The target is the NTP pyrophosphohydrolase MazG putative catalytic core domain-containing protein.

Target sequence: MTEVDACHEHRAKRQTWCWKWVEEVLTGRVFNRRIQAFRTLEECMELVQTQGLTLEDVIRQAHWTYGRPVGEVKEEVGGLLLSLYTLCENLGISADGCEADEINRVKSLSHDKVRAKEAAKQAAGLL

Starting binder sequence: GYPKRSAAQRQALYEKIYNEAEAFMDANPGASEGEFVAFYKERLKDVSPADAIEFVQVLDRKLRQ

All structures and outcomes here are computed, and none has been tested experimentally.

## Variant 1: F55H

F55, in the binder's third helix, only grazes target A120. Replacing it with histidine leaves the prediction about level, so the starting design remains the current lead. H55 grazes the same alanine, and a contact this marginal probably depends little on the ring's polarity.

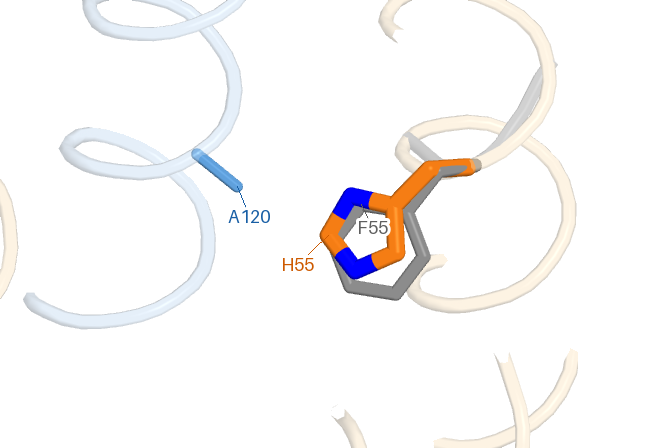
F55H beside target A120, with the old side chain gray, the new one orange and target residues blue. In every panel, a dashed line is a polar contact in that particular model; the discussion ignores those that don't recur across predictions.

## Variant 2: Y40W

Y40, in the binder's second helix, lies across target A116, A119 and A120. Tryptophan here is computed to be favorable and becomes the current lead. W40 keeps those contacts and adds a hydrogen bond to the A116 backbone, though binder M25 loses touch with target D112. Alanines leave a helix surface flat and largely nonpolar, which may suit a more hydrophobic ring.

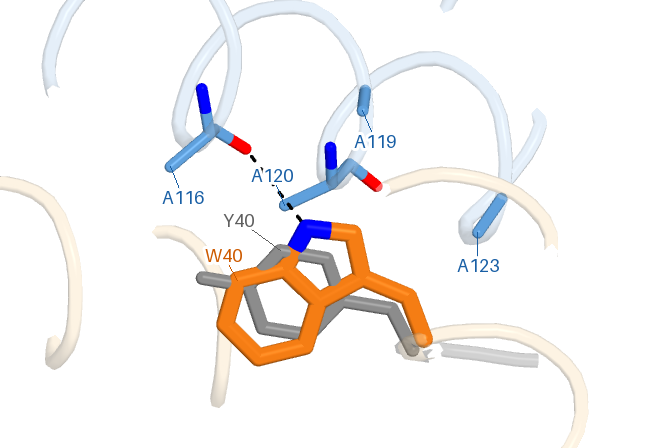
Y40W with target A116, A119, A120 and A123.

## Variant 3: M25H and L63W

M25, in the binder's first helix, now just brushes target D112 and A116, while L63 in the third rests against target K113 and K117. The pair comes out far behind in the prediction and is dropped.

H25 meets D112 and K113, and W63 trades K117 for A116. Binder E22 gains a salt bridge to K113, but binder E33 and F36 lose target L26 and R115, respectively. The new rings may shift how the binder sits, though neither can be blamed individually.

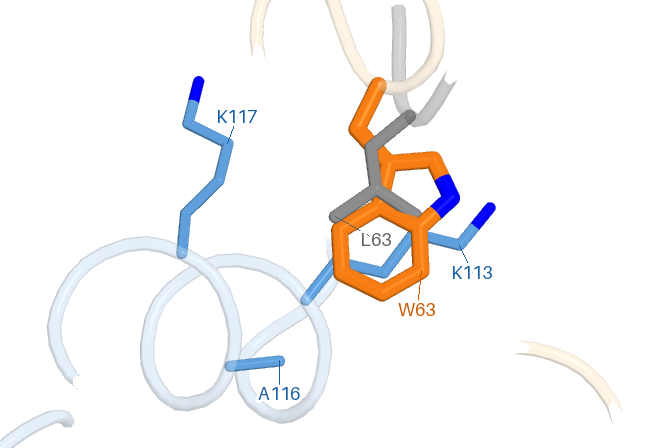
L63W with target K113, A116 and K117.

## Variant 4: F36L

In the binder's second helix, F36 contacts target R115 and A116. Leucine is computed to be strongly unfavorable, so F36 stays. L36 reaches only R115, and although binder M25 picks up A116, binder E33 comes away from target L26 and A119. The broad phenyl ring probably fills space that leucine cannot, helping to seat its neighbors.

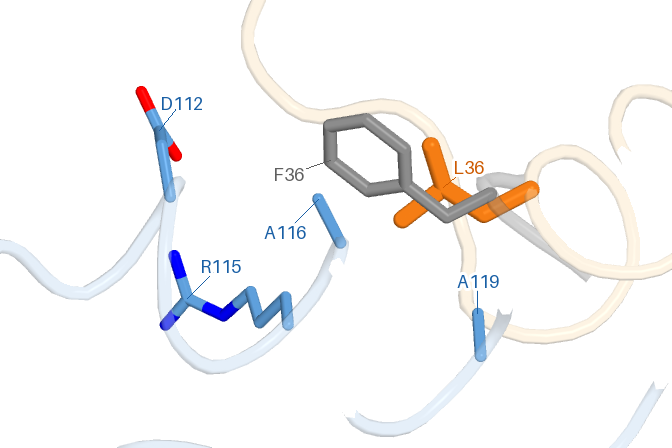
F36L with target D112, R115, A116 and A119.

## Variant 5: I53L

I53, in the binder's third helix, touches L126 in a target loop. The prediction hardly moves with leucine, and the current lead stands. L53 keeps the contact, suggesting that either branching pattern can serve this hydrophobic spot.

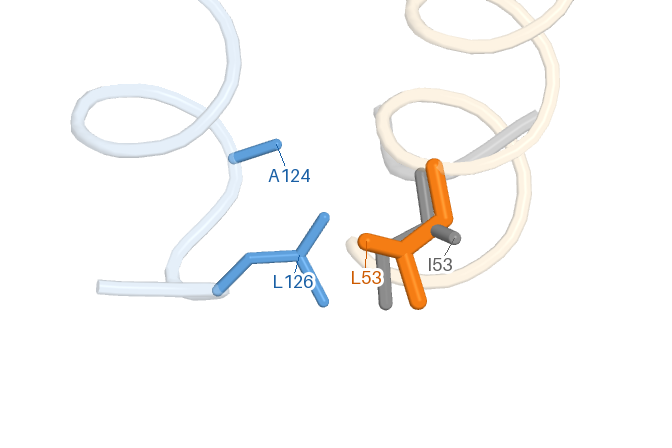
I53L near target A124 and L126.

## Variant 6: V37L and L63I

Binder V37, in the second helix, sits against target A119 and Q122, and binder L63 against target K113 and K117. Together these mutations are computed to be roughly neutral and are not kept. L37 extends to A123 as well, while I63 gives up K117. Both conservative swaps may be tolerated, or their effects may cancel.

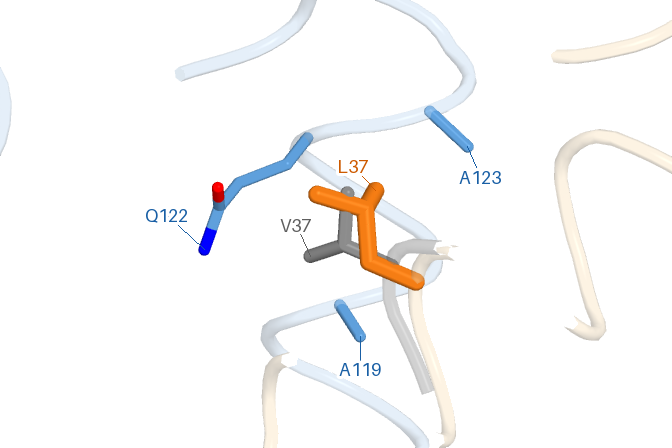
V37L with target A119, Q122 and A123.

## Variant 7: E33Y and L44F

Both positions are in the binder's second helix. E33 touches target L26 and A119, forms a salt bridge with R29 and hydrogen bonds to Q122, but lies near the like-charged E118. L44 has no consistent target contact. This variant comes out ahead in the prediction, and both mutations join the current lead.

Y33 lies against L26, R29, E118, A119 and Q122, with hydrogen bonds to R29 and Q122. F44 reaches target A123 and A124. Elsewhere, binder M25 gains target D112 and K113, while V37 loses Q122. Removing charge repulsion and covering more surface could both help, but their shares cannot be separated.

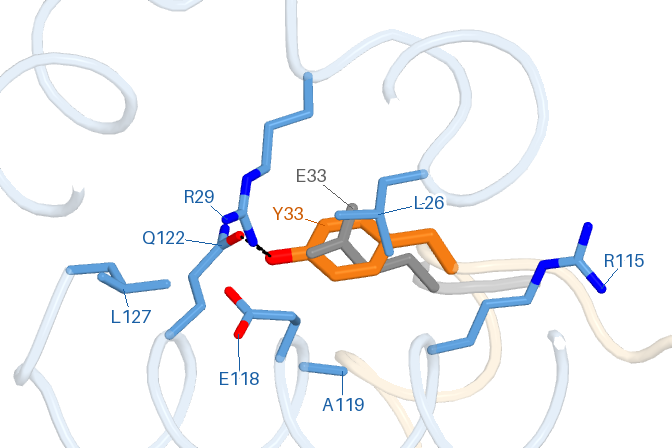
E33Y with target L26, R29, R115, E118, A119, Q122 and L127.

## Variant 8: W40F

Binder W40 covers target A116, A119 and A120 and hydrogen bonds to the A116 backbone. Phenylalanine is computed to be favorable, making this the current lead.

F40 covers the same alanines without the hydrogen bond. Binder V37 regains target Q122, and M25 loses K113. The bond is evidently dispensable, at least with Y33 and F44 present. Both replacements at position 40 lack tyrosine's hydroxyl, so hydrophobic fit may be what counts.

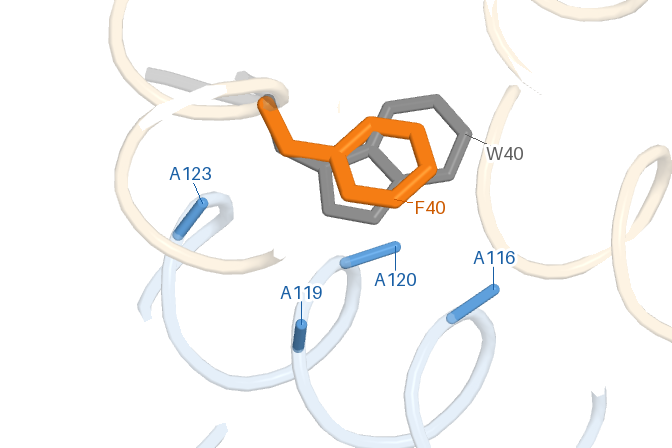
W40F with target A116, A119, A120 and A123.

## Variant 9: V58F

V58, in the binder's third helix, makes no lasting contact with the target. Phenylalanine makes little difference to the prediction and is not adopted. F58 does not engage the target either, so the extra bulk apparently has nothing to work with.

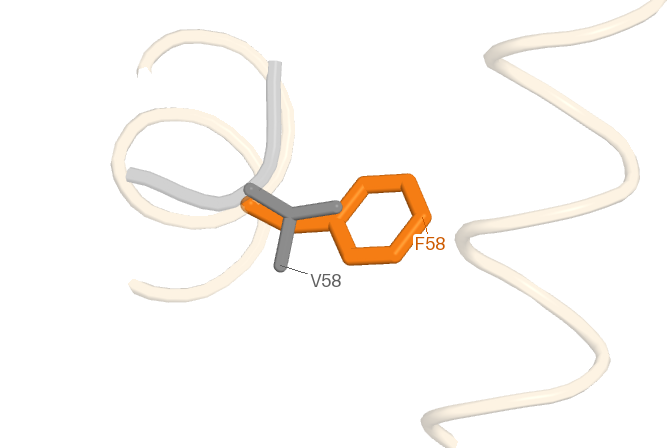
V58F, with no target residue close enough to show.

## Variant 10: A52K and F55Y

In the binder's third helix, A52 touches target A124, while F55 now has no regular target contact. The combination is computed to be unfavorable and is discarded. K52 still touches A124, and Y55 stays clear of the target, so the contacts do not explain the setback.

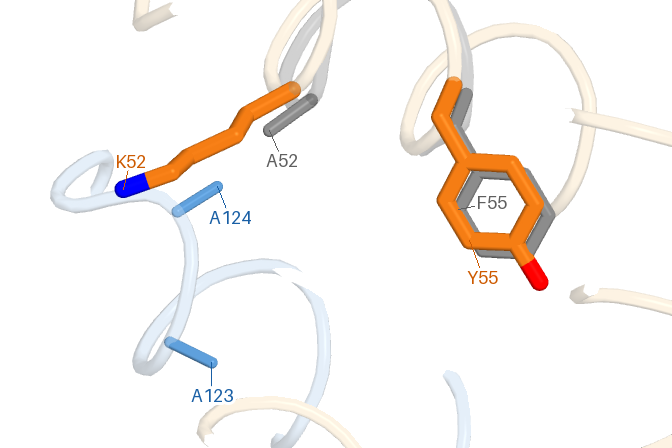
A52K and F55Y near target A123 and A124.

## Variant 11: A7P and A52K

Binder A7, in the first helix, is outside the interface, and A52 again starts against target A124. This pairing comes out about even in the prediction, leaving the current lead unchanged. P7 makes no steady contact, and K52 retains A124. Lysine seems tolerable here, which hints that the previous setback involves F55Y, alone or combined with A52K.

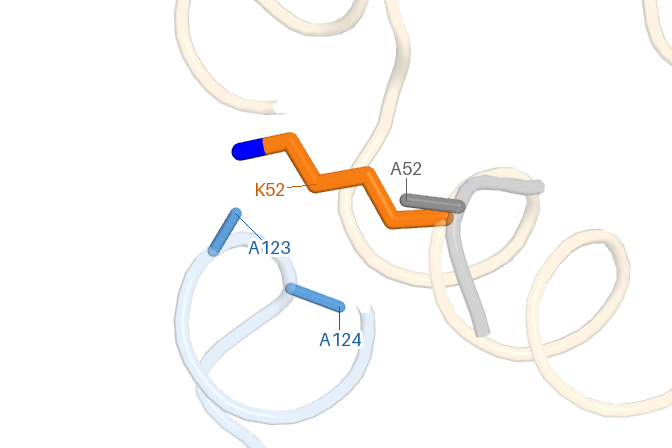
A52K with target A123 and A124.

## Variant 12: A21M

A21, in the binder's first helix, has no stable contact with the target. Methionine is computed to be about neutral and is left out. M21 just reaches target A116, while binder Y33 loses some contact with Q122. The added touch is probably too light to matter.

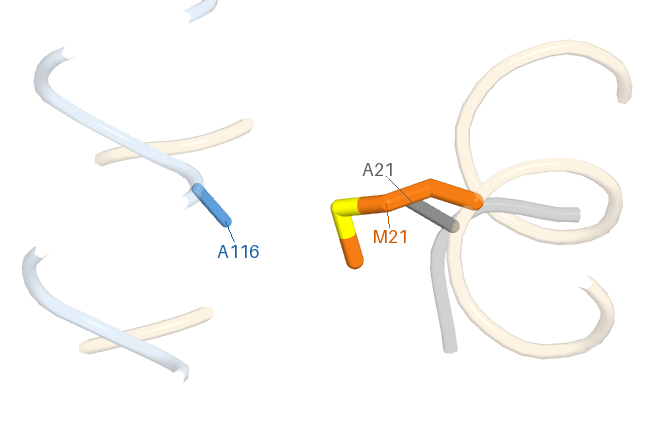
A21M near target A116.

## Variant 13: A7P and V58F

Neither binder A7 nor V58 engages the target. Mutating both yields no real change in the prediction, and the current lead holds. P7 and F58 also remain outside the interface, which likely explains the indifference.

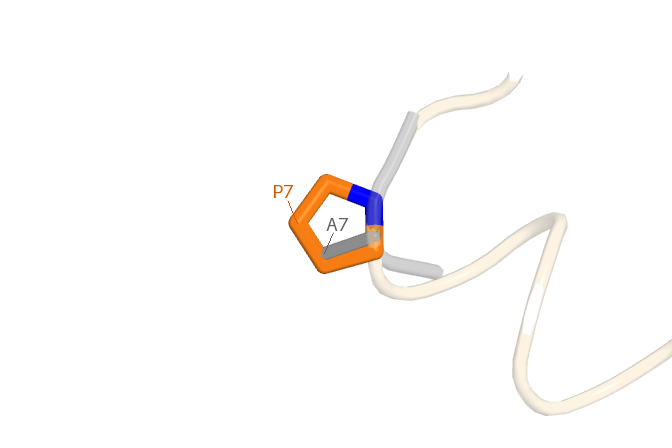
A7P, with no target residue near enough to draw.

## Variant 14: Y33Q

In the current lead, binder Y33 contacts target L26, R29, R115, E118, A119 and Q122, hydrogen bonding to R29, Q122 and the E118 backbone. With glutamine, the design falls far behind in the prediction, so tyrosine stays.

Q33 keeps only E118 and A119 and loses the hydrogen bonds. A new one from the binder's G30 backbone to target D112 does not compensate. Since glutamine is also uncharged, avoiding repulsion from E118 appears insufficient. Tyrosine's ring and hydroxyl probably matter because they link the L26 and R29 region to the helix carrying E118.

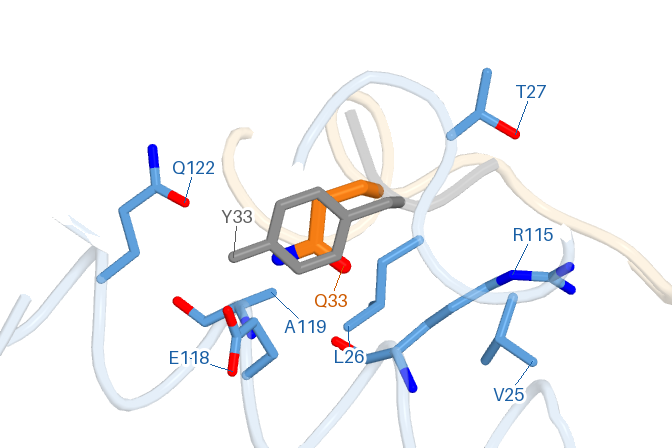
Y33Q with target V25, L26, T27, R115, E118, A119 and Q122.

## Variant 15: A7P

Binder A7, which has no steady target partner, is now mutated alone. The computed result is essentially unchanged, and proline is not kept. P7 also stays off the target. Proline often disrupts helices, but may be tolerated this close to the start of one.

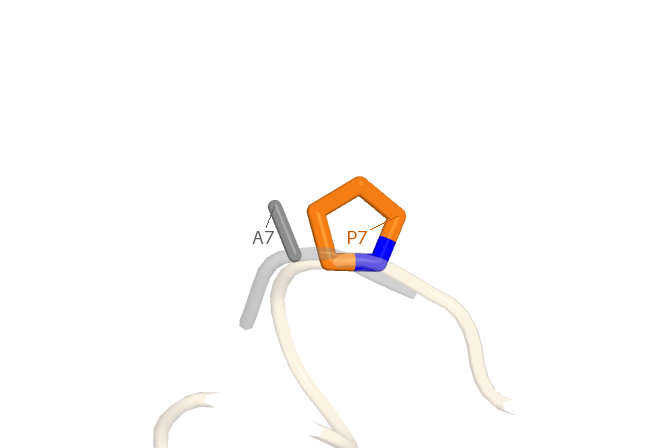
A7P, with no target residue in drawing range.

## Variant 16: M25E

Binder M25 rests against target D112. Glutamate comes out behind in the prediction and is rejected. E25 keeps the contact but puts a negative charge beside the aspartate, so repulsion is the likely cost.

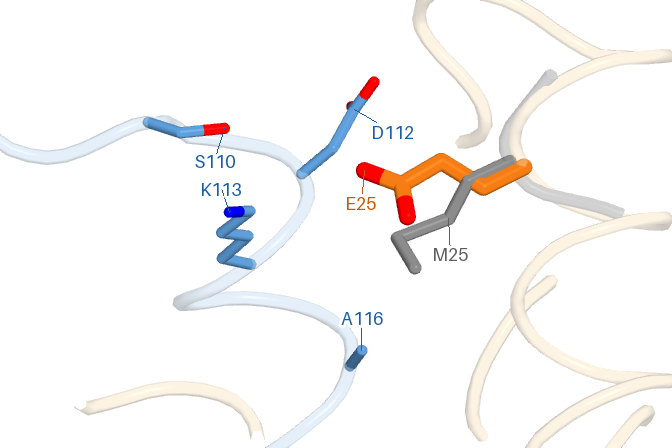
M25E with target S110, D112, K113 and A116.

## What the target wants

The best design is variant 8, which carries E33Y, Y40F and L44F. It comes out far ahead of the start in the prediction, with a confidently modelled interface.

Final binder sequence: GYPKRSAAQRQALYEKIYNEAEAFMDANPGASYGEFVAFFKERFKDVSPADAIEFVQVLDRKLRQ

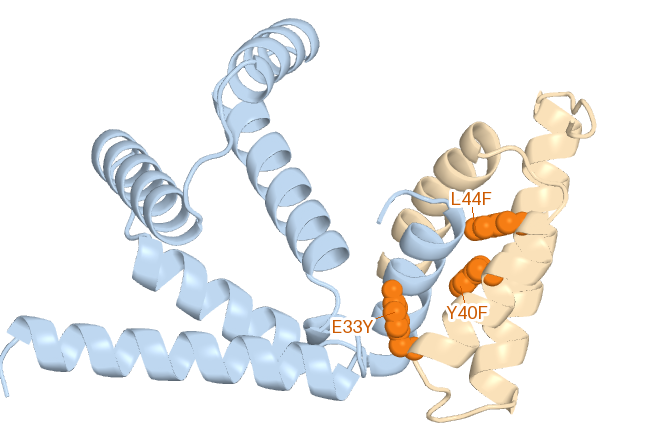
The final complex, with the target pale blue, the binder pale orange and side chains that differ from the start as orange spheres.

The predictions favor a row of aromatic residues on the binder's second helix, laid along the target's alanine-rich helix from D112 to A124. Position 33 favors tyrosine, which combines broad contact with hydrogen bonds to target R29, E118 and Q122. Position 36 favors phenylalanine against R115 and A116, as does position 40 over A116, A119 and A120. Binder F44 covers A123 and A124, though its benefit is never tested alone.

Around this row, binder V37 and K41 add contacts along the same target helix, I53 and V56 offer aliphatic surface to target L126, and D60 forms a salt bridge with target K117. K41, V56 and D60 are never varied, so their preferences remain open.

The predictions argue against shrinking the binder's rings at 33 or 36 to glutamine or leucine, placing an acid at 25 beside target D112, and combining M25H with L63W or A52K with F55Y. The mutations tried at the fringe or outside the interface, at binder positions 7, 21 and 58, bring no predicted gain.